Client: What surface does this minibinder cover on the cystatin domain-containing protein of Ancylostoma ceylanicum?

The target is: MRTLIAVLALCALTYTKNCPKMIKKITQRKIDNVNTVAFVTVTNATEKGKKKVYDLLYETYFDVNDKPAPRQWSVRRTITIECDRVKLRVGDDYFLGCKSENTDCKFVRPYGDLTTTENKLLKLQ

The starting binder is: GLRLREGFLDRLEPYRDEFEAVVGDDEALYALYRRRFPDLAAMSSPEIALKRVRRMLAILRRQRERQ

Structure prediction before any mutation:
């Protein structure tokens, strides 16, 4: 009993909320602070309590600074956002910067708001 | 720097001329999308699929013009 409780407590202590910031500008510094940058389309949104679960299709995906990448990407994933400061819209496109594939995300940036400089930085031009 | 991994943009690029030929026709464009990418067609509504394809084609145009 105590061993199981101690293990569950350790797992709870390592859990990090997935609560990125909606940013107004992607910079090289922000890219360097994450391991992945993903260009995604939101295809569905559901709420589970205070969590928002989004279905994503990947338009493109970048590894940052040759960090180890997961094996062959699925073209579909979900992301759970665990706060109210970010709300994604179905049918819209975003850039997500995360420390893990779709967890520990640091930023979200709407594709529609990108400047010319940001388009070049993200290799869209 | 950024190292690109494959996504829909890369899957679409080989078919860009075929898609561009019908880009303004919702019915033809969606039929072509379903034919080339049946796996993806099951994952979104027709409205989102058309928006997605048109947006990616616009990106491919900009990339080609830069060259």
């Amino acid at each position: 009993m105590r061993t199981l409780i101690a293990v569950l407590a350790l797992c709870a202590l390592t859990y990090t909320k997935n609560c990125p910031k909606m940013i107004k500008k992607i910079t090289q510094r922000k890219i360097d602070n994450v391991n992945t940058v993903a260009f995604v389309t939101v295809t569905n949104a559901t709420e589970k309590g205070k969590k928002k679960v989004y279905d994503l299709l990947y338009e493109t995906y970048f590894d940052v600074n040759d960090k180890p990448a997961p094996r062959q990407w699925s073209v579909r994933r979900t992301i759970t956002i665990e706060c109210d400061r970010v709300k994604l819209r179905v049918g819209d496109d975003y850039f997500l910067g995360c420390k893990s594939e779709n967890t520990d995300c640091k930023f979200v940036r709407p594709y529609g708001d990108l400047t010319t400089t940001e388009n070049k930085l993200l290799k869209l031009q | 720097g950024l190292r690109l991994r494959e996504g829909f943009l890369d899957r679409l690029e080989p078919y860009r001329d075929e898609f561009e030929a019908v880009v303004g026709d919702d019915e033809a464009l969606y039929a072509l999308y379903r034919r080339r990418f049946p796996d993806l067609a099951a994952m979104s509504s027709p409205e989102i699929a058309l928006k997605r394809v048109r947006r990616m084609l616009a990106i491919l145009r900009r990339q080609r013009e830069r060259q």

Consultant: It covers the target's strand around Y61 to D63, a hydrophobic patch of I31, F62 and L122, and a face bearing acidic E59, D92 and D93. All structures and outcomes here are computed, without experimental support.

Client: Taking the start as our reference, do R to E at position 3, F to T at position 8 and R to N at position 52 improve affinity?

Consultant: No, predicted affinity drops sharply, and no reliable pose emerges. Binder R3 and R52 lose their salt bridges to target D63 and E59, the residue binder F8 rests against. Losing charge pairing probably hurts, but no swap is isolated.

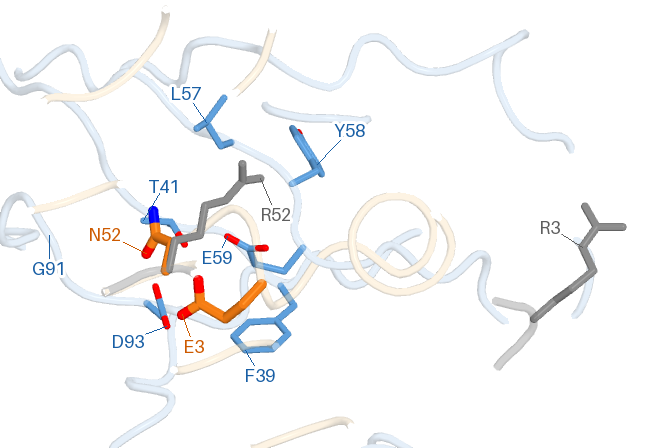
R to N at position 52 and R to E at position 3 on the earlier pose, with old side chains gray, new ones orange and target residues, including E59, blue. Only one of the repeated predictions is pictured each time, with dashes for its possible hydrogen bonds; the description keeps to bonds found in a majority of the models.

Client: Could L to Q at position 4 weaken the interaction?

Consultant: Unlikely; it is predicted to strengthen it. Binder Q4 keeps leucine's contact with target F62 and adds T60, whose hydroxyl may suit a polar neighbor. This design becomes the reference.

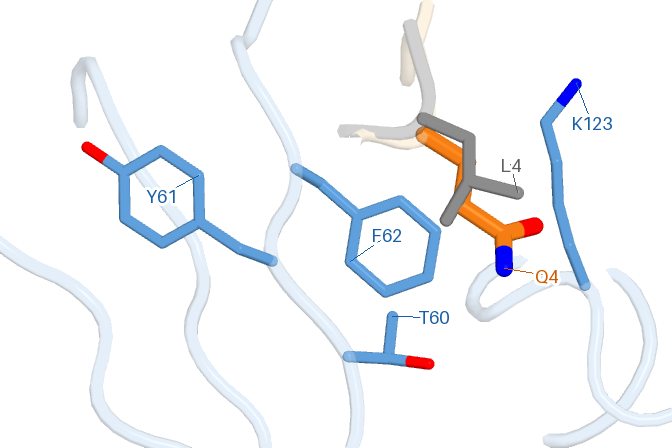
L to Q at position 4, with target T60 and F62.

Client: Do R to I at position 5, E to R at position 6 and F to Y at position 8 impair binding?

Consultant: Yes, predicted binding is badly impaired. Binder I5 keeps the backbone pairing with target Y61 but cannot replace arginine's salt bridge to D63. Binder R6 gains a backbone hydrogen bond to target T60, while binder Y8 and L9 lose theirs to target Y58 and E59, respectively. Any of the swaps could contribute.

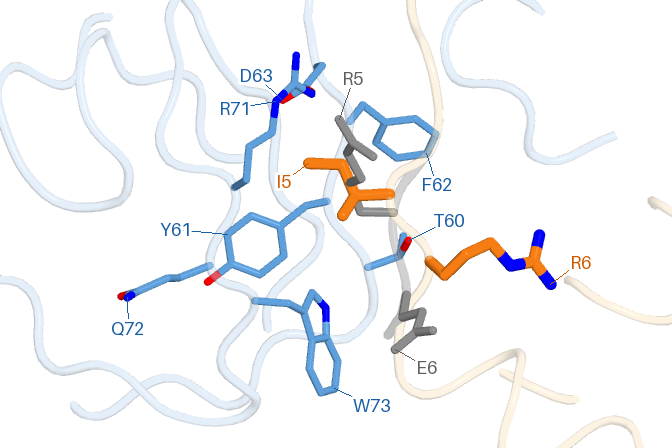
R to I at position 5 and E to R at position 6, with target T60, Y61 and D63.

Client: Should L to S at position 2 go into affinity maturation?

Consultant: No; it seems to undermine modelled binding severely, leaving no dependable pose. Binder L2 nestles among target I31, F62, V64 and L122, and serine is probably too small and polar for that patch.

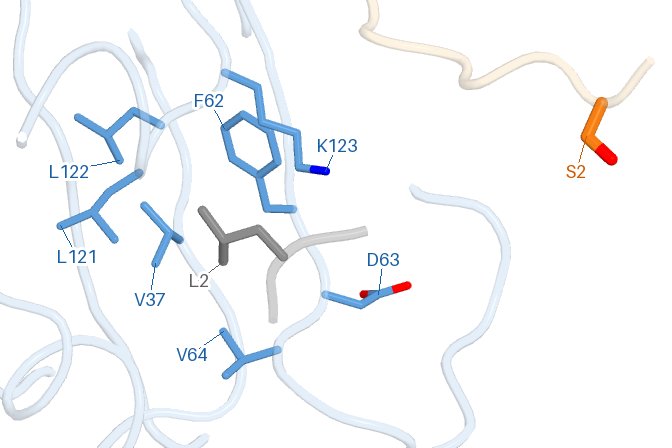
L to S at position 2 on the earlier pose, with target F62, V64 and L122.

Client: What would you anticipate from K to E at position 51?

Consultant: A steep decline in predicted binding, with the binder's placement uncertain. Binder K51 hydrogen-bonds to the backbone of target G91 and pairs with D92, which glutamate would presumably repel.

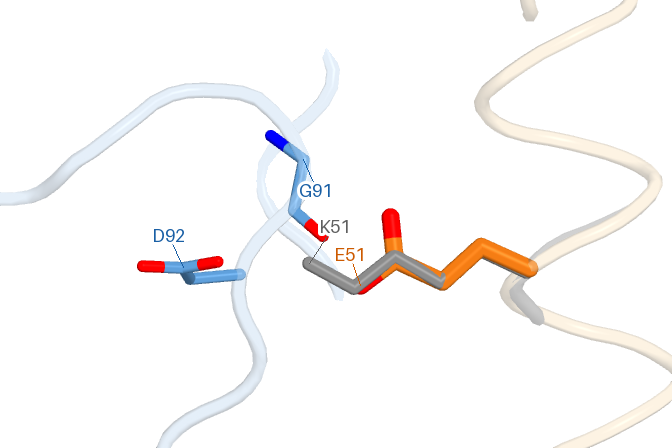
K to E at position 51 on the earlier pose, with target G91 and D92.

Client: Is R to Y at position 5 better, worse or the same as the reference?

Consultant: Far worse, by prediction. Binder R5 lies against target Y61 and Q72 and pairs with D63, whereas tyrosine finds no lasting contact. The binder shifts, losing hydrogen bonds to target Y58, E59 and G91.

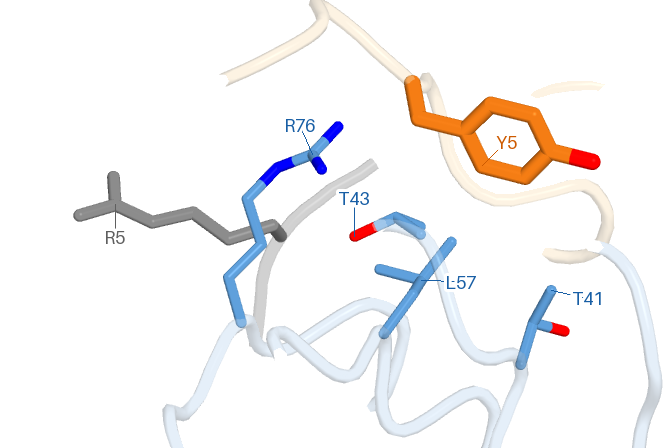
R to Y at position 5, with the old binder overlaid on the new pose and target T41, T43, L57 and R76.

Client: Does R to K at position 52 improve affinity?

Consultant: No, computed affinity falls a long way. Lysine keeps the salt bridge to target E59 but loses the contact with L57 and the hydrogen bond to Y58's backbone. Binder F8 and L9 also lose backbone bonds. Arginine's broad, hydrogen-bonding tip apparently offers more than charge.

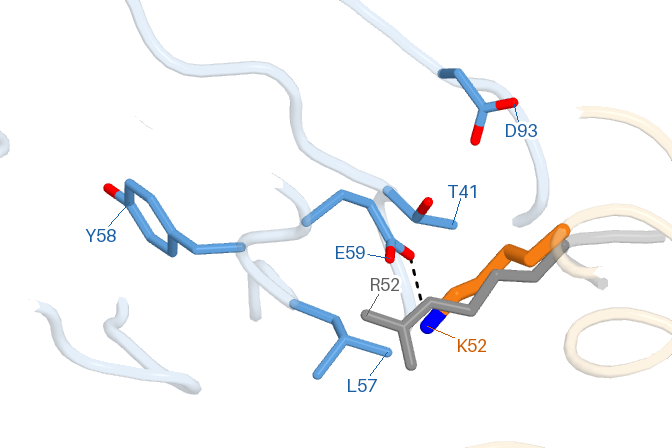
R to K at position 52, with target L57, Y58 and E59.

Client: Could M to R at position 43 weaken the interaction?

Consultant: Unlikely; stronger binding is expected. Like methionine, arginine rests on target L57, and it adds a hydrogen bond to L56's backbone. That plausibly outweighs the like charge of target R77 nearby. The reference now carries Q4 and R43.

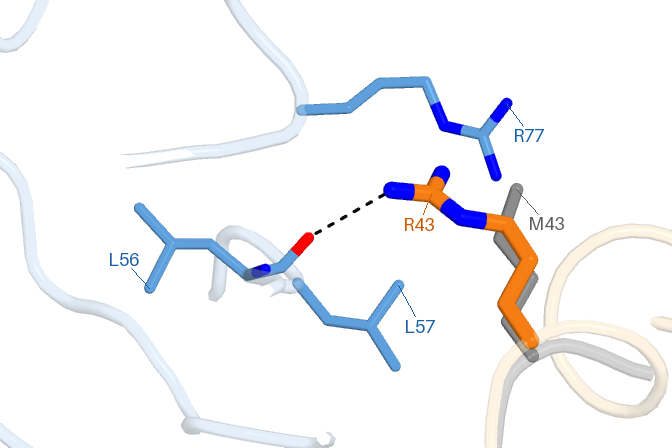
M to R at position 43, with target L56, L57 and R77.

Client: Do E to G at position 6, F to T at position 19 and M to A at position 56 impair binding?

Consultant: No, they improve predicted binding, and all three join the reference. Binder E6 has no stable contact, while G6 bonds through its backbone to target T60 and Y61, perhaps helped by glycine's flexibility. Binder position 19 stays off the interface, and A56 gives up methionine's contacts with target F39 and E59. The credit cannot be divided.

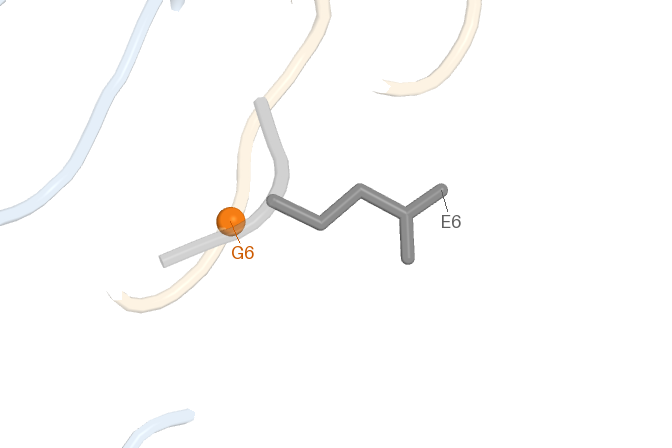
E to G at position 6, with no target residue near enough to draw.

Client: Should L to A at position 2 go into affinity maturation?

Consultant: No; predicted binding suffers greatly, with no convincing pose. Binder L2 now touches target I31, V37, F62 and L122. Alanine is nonpolar too, so size seems to matter.

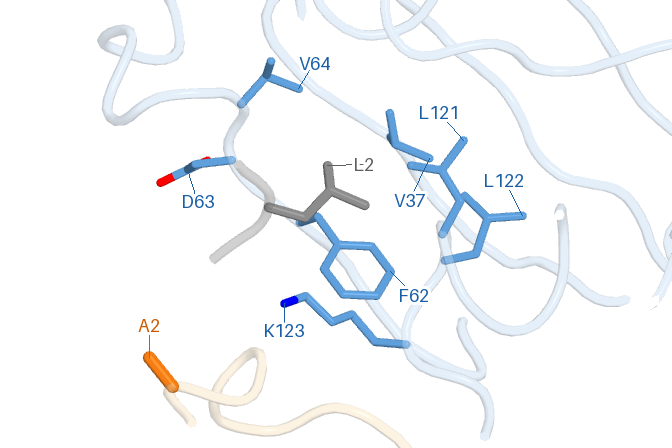
L to A at position 2 on the earlier pose, with target V37, F62 and L122.

Client: What would you anticipate from L to D at position 2?

Consultant: A large predicted decline, again without a settled pose. Aspartate is closer to leucine in size, but burying its charge in that hydrophobic patch is probably costly.

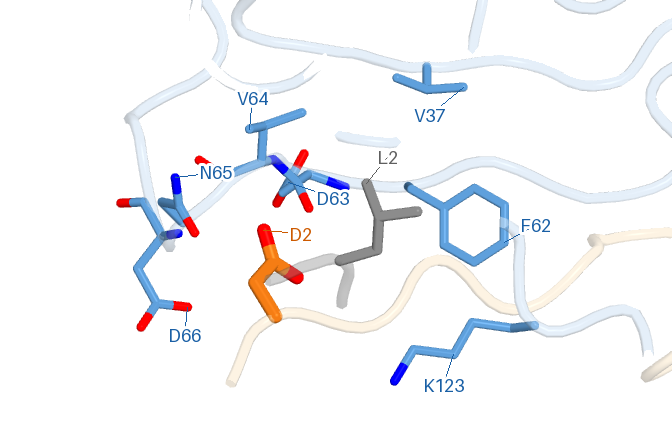
L to D at position 2 on the earlier pose, with target V37, F62 and D63.

Client: How does a design with R to L at position 3, R to A at position 43 and S to A at position 44 compare with the reference?

Consultant: It is predicted to be much worse and cannot be placed reliably. The swaps remove binder R3's salt bridge to target D63, R43's hydrogen bond to target L56, and the serine beside target T43. This design alone cannot separate their effects.

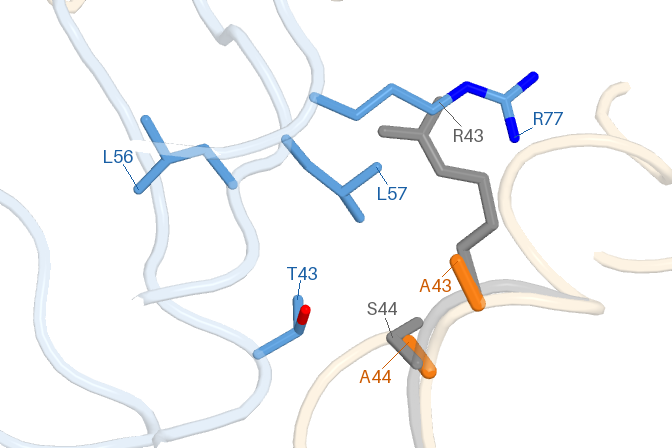
R to A at position 43 and S to A at position 44 on the earlier pose, with target T43, L56 and L57.

Client: Do K to H at position 51, R to V at position 55 and Q to F at position 63 improve affinity?

Consultant: No, modelled affinity plunges, and the pose is unresolved. In the reference, binder K51 and R55 pair with target D92, E59 and D93, while binder Q63 bonds to target K123's backbone. Leaving those acids with fewer partners is a plausible cause.

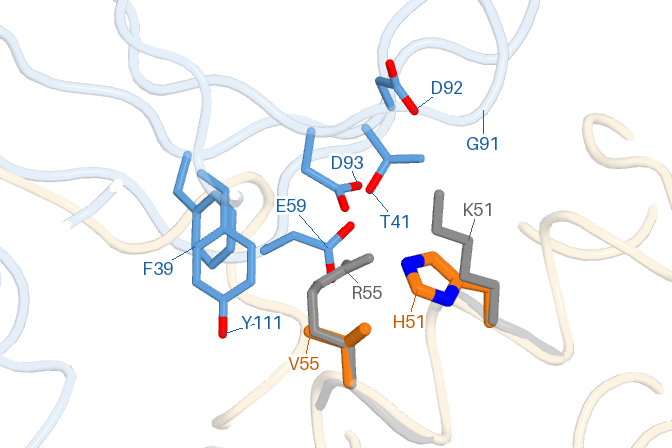
R to V at position 55 and K to H at position 51 on the earlier pose, with target E59, D92 and D93.

Client: Could I to L at position 59 weaken the interaction?

Consultant: Unlikely; it is predicted to stay similar. Leucine keeps the contact with target L124 but loses F39 and Y111. A new salt bridge from binder K51 to target D93 may compensate. The reference keeps I59.

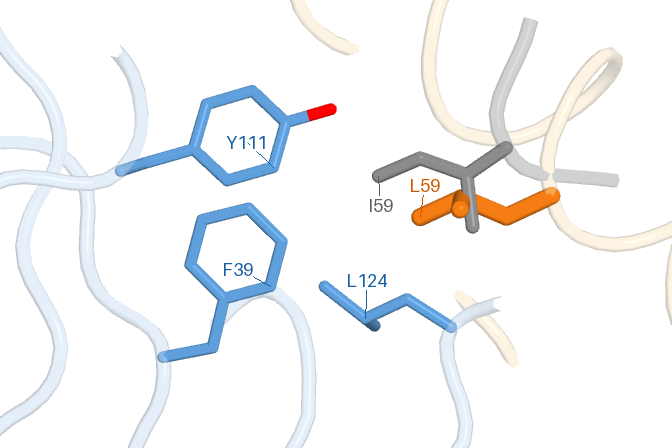
I to L at position 59, with target F39, Y111 and L124.

Client: Does S to A at position 44 alone impair binding?

Consultant: No; predicted binding is left intact. Serine rests on target T43, which alanine only grazes, so that contact looks dispensable. This points to the swaps at binder positions 3 and 43 in the earlier combination. The reference keeps S44.

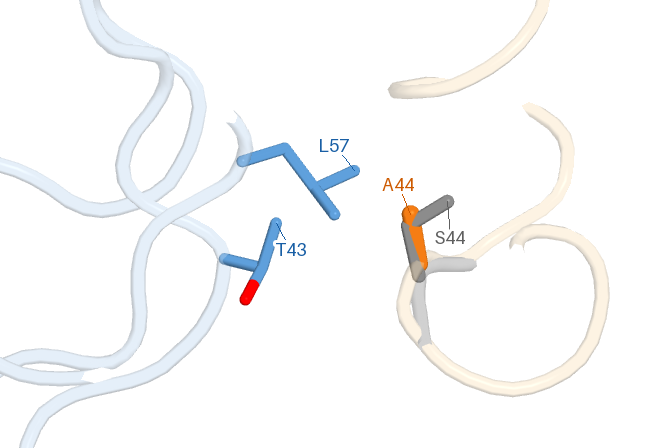
S to A at position 44, with target T43 and L57.

Client: Should R to Y at position 5, on the current reference, go into affinity maturation?

Consultant: No; it is predicted to undermine binding heavily. Here tyrosine does contact target Y61, F62, D63, A69 and W73, but arginine's salt bridge to D63 is gone. Every replacement tried at this position loses that bridge, suggesting that packing cannot substitute for it.

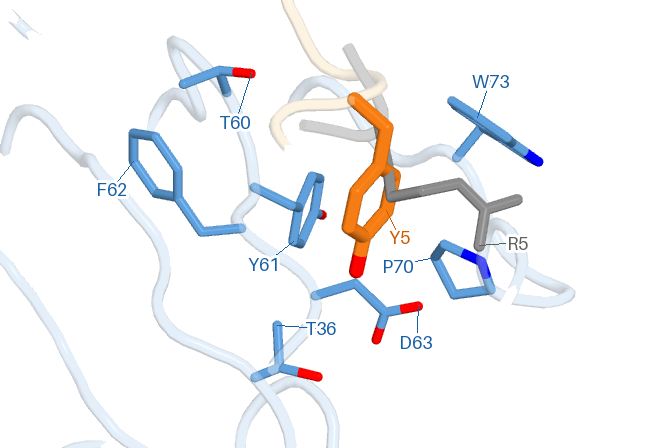
R to Y at position 5, with target Y61, D63 and W73.

Client: Which design is best overall?

Consultant: The reference carrying Q4, G6, T19, R43 and A56, predicted to bind far better than the start: GLRQRGGFLDRLEPYRDETEAVVGDDEALYALYRRRFPDLAARSSPEIALKRVRRALAILRRQRERQ

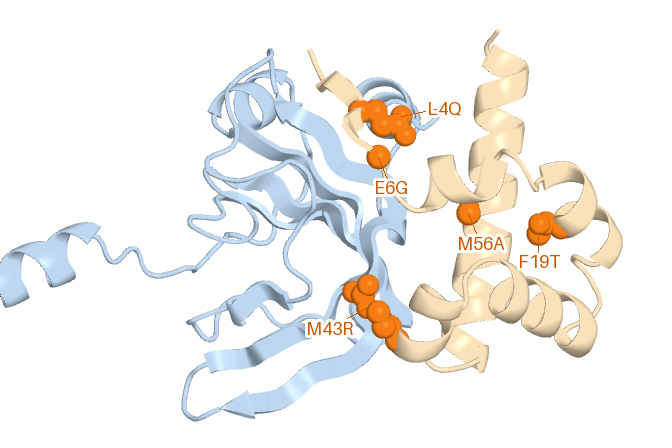
The final complex, with the target pale blue, the binder pale orange and changed side chains as orange spheres.

Client: What does this target want from a binder?

Consultant: The predictions favor a binder strand paired with the backbone of target Y61 and D63, with leucine at position 2 filling the hydrophobic patch and glutamine at 4 reaching target T60. They favor positive partners for the acids: binder R5, and possibly R3, for target D63; binder K51 for target D92; binder R52 for target E59; and probably binder R55 for target E59 and D93. Arginines at binder positions 43 and 52 also reach the target's backbone.

Binder positions 44 and 59 tolerate the conservative swaps tried. The predictions argue against small or polar residues at position 2, tyrosine at 5, an acid at 51, and even lysine at 52.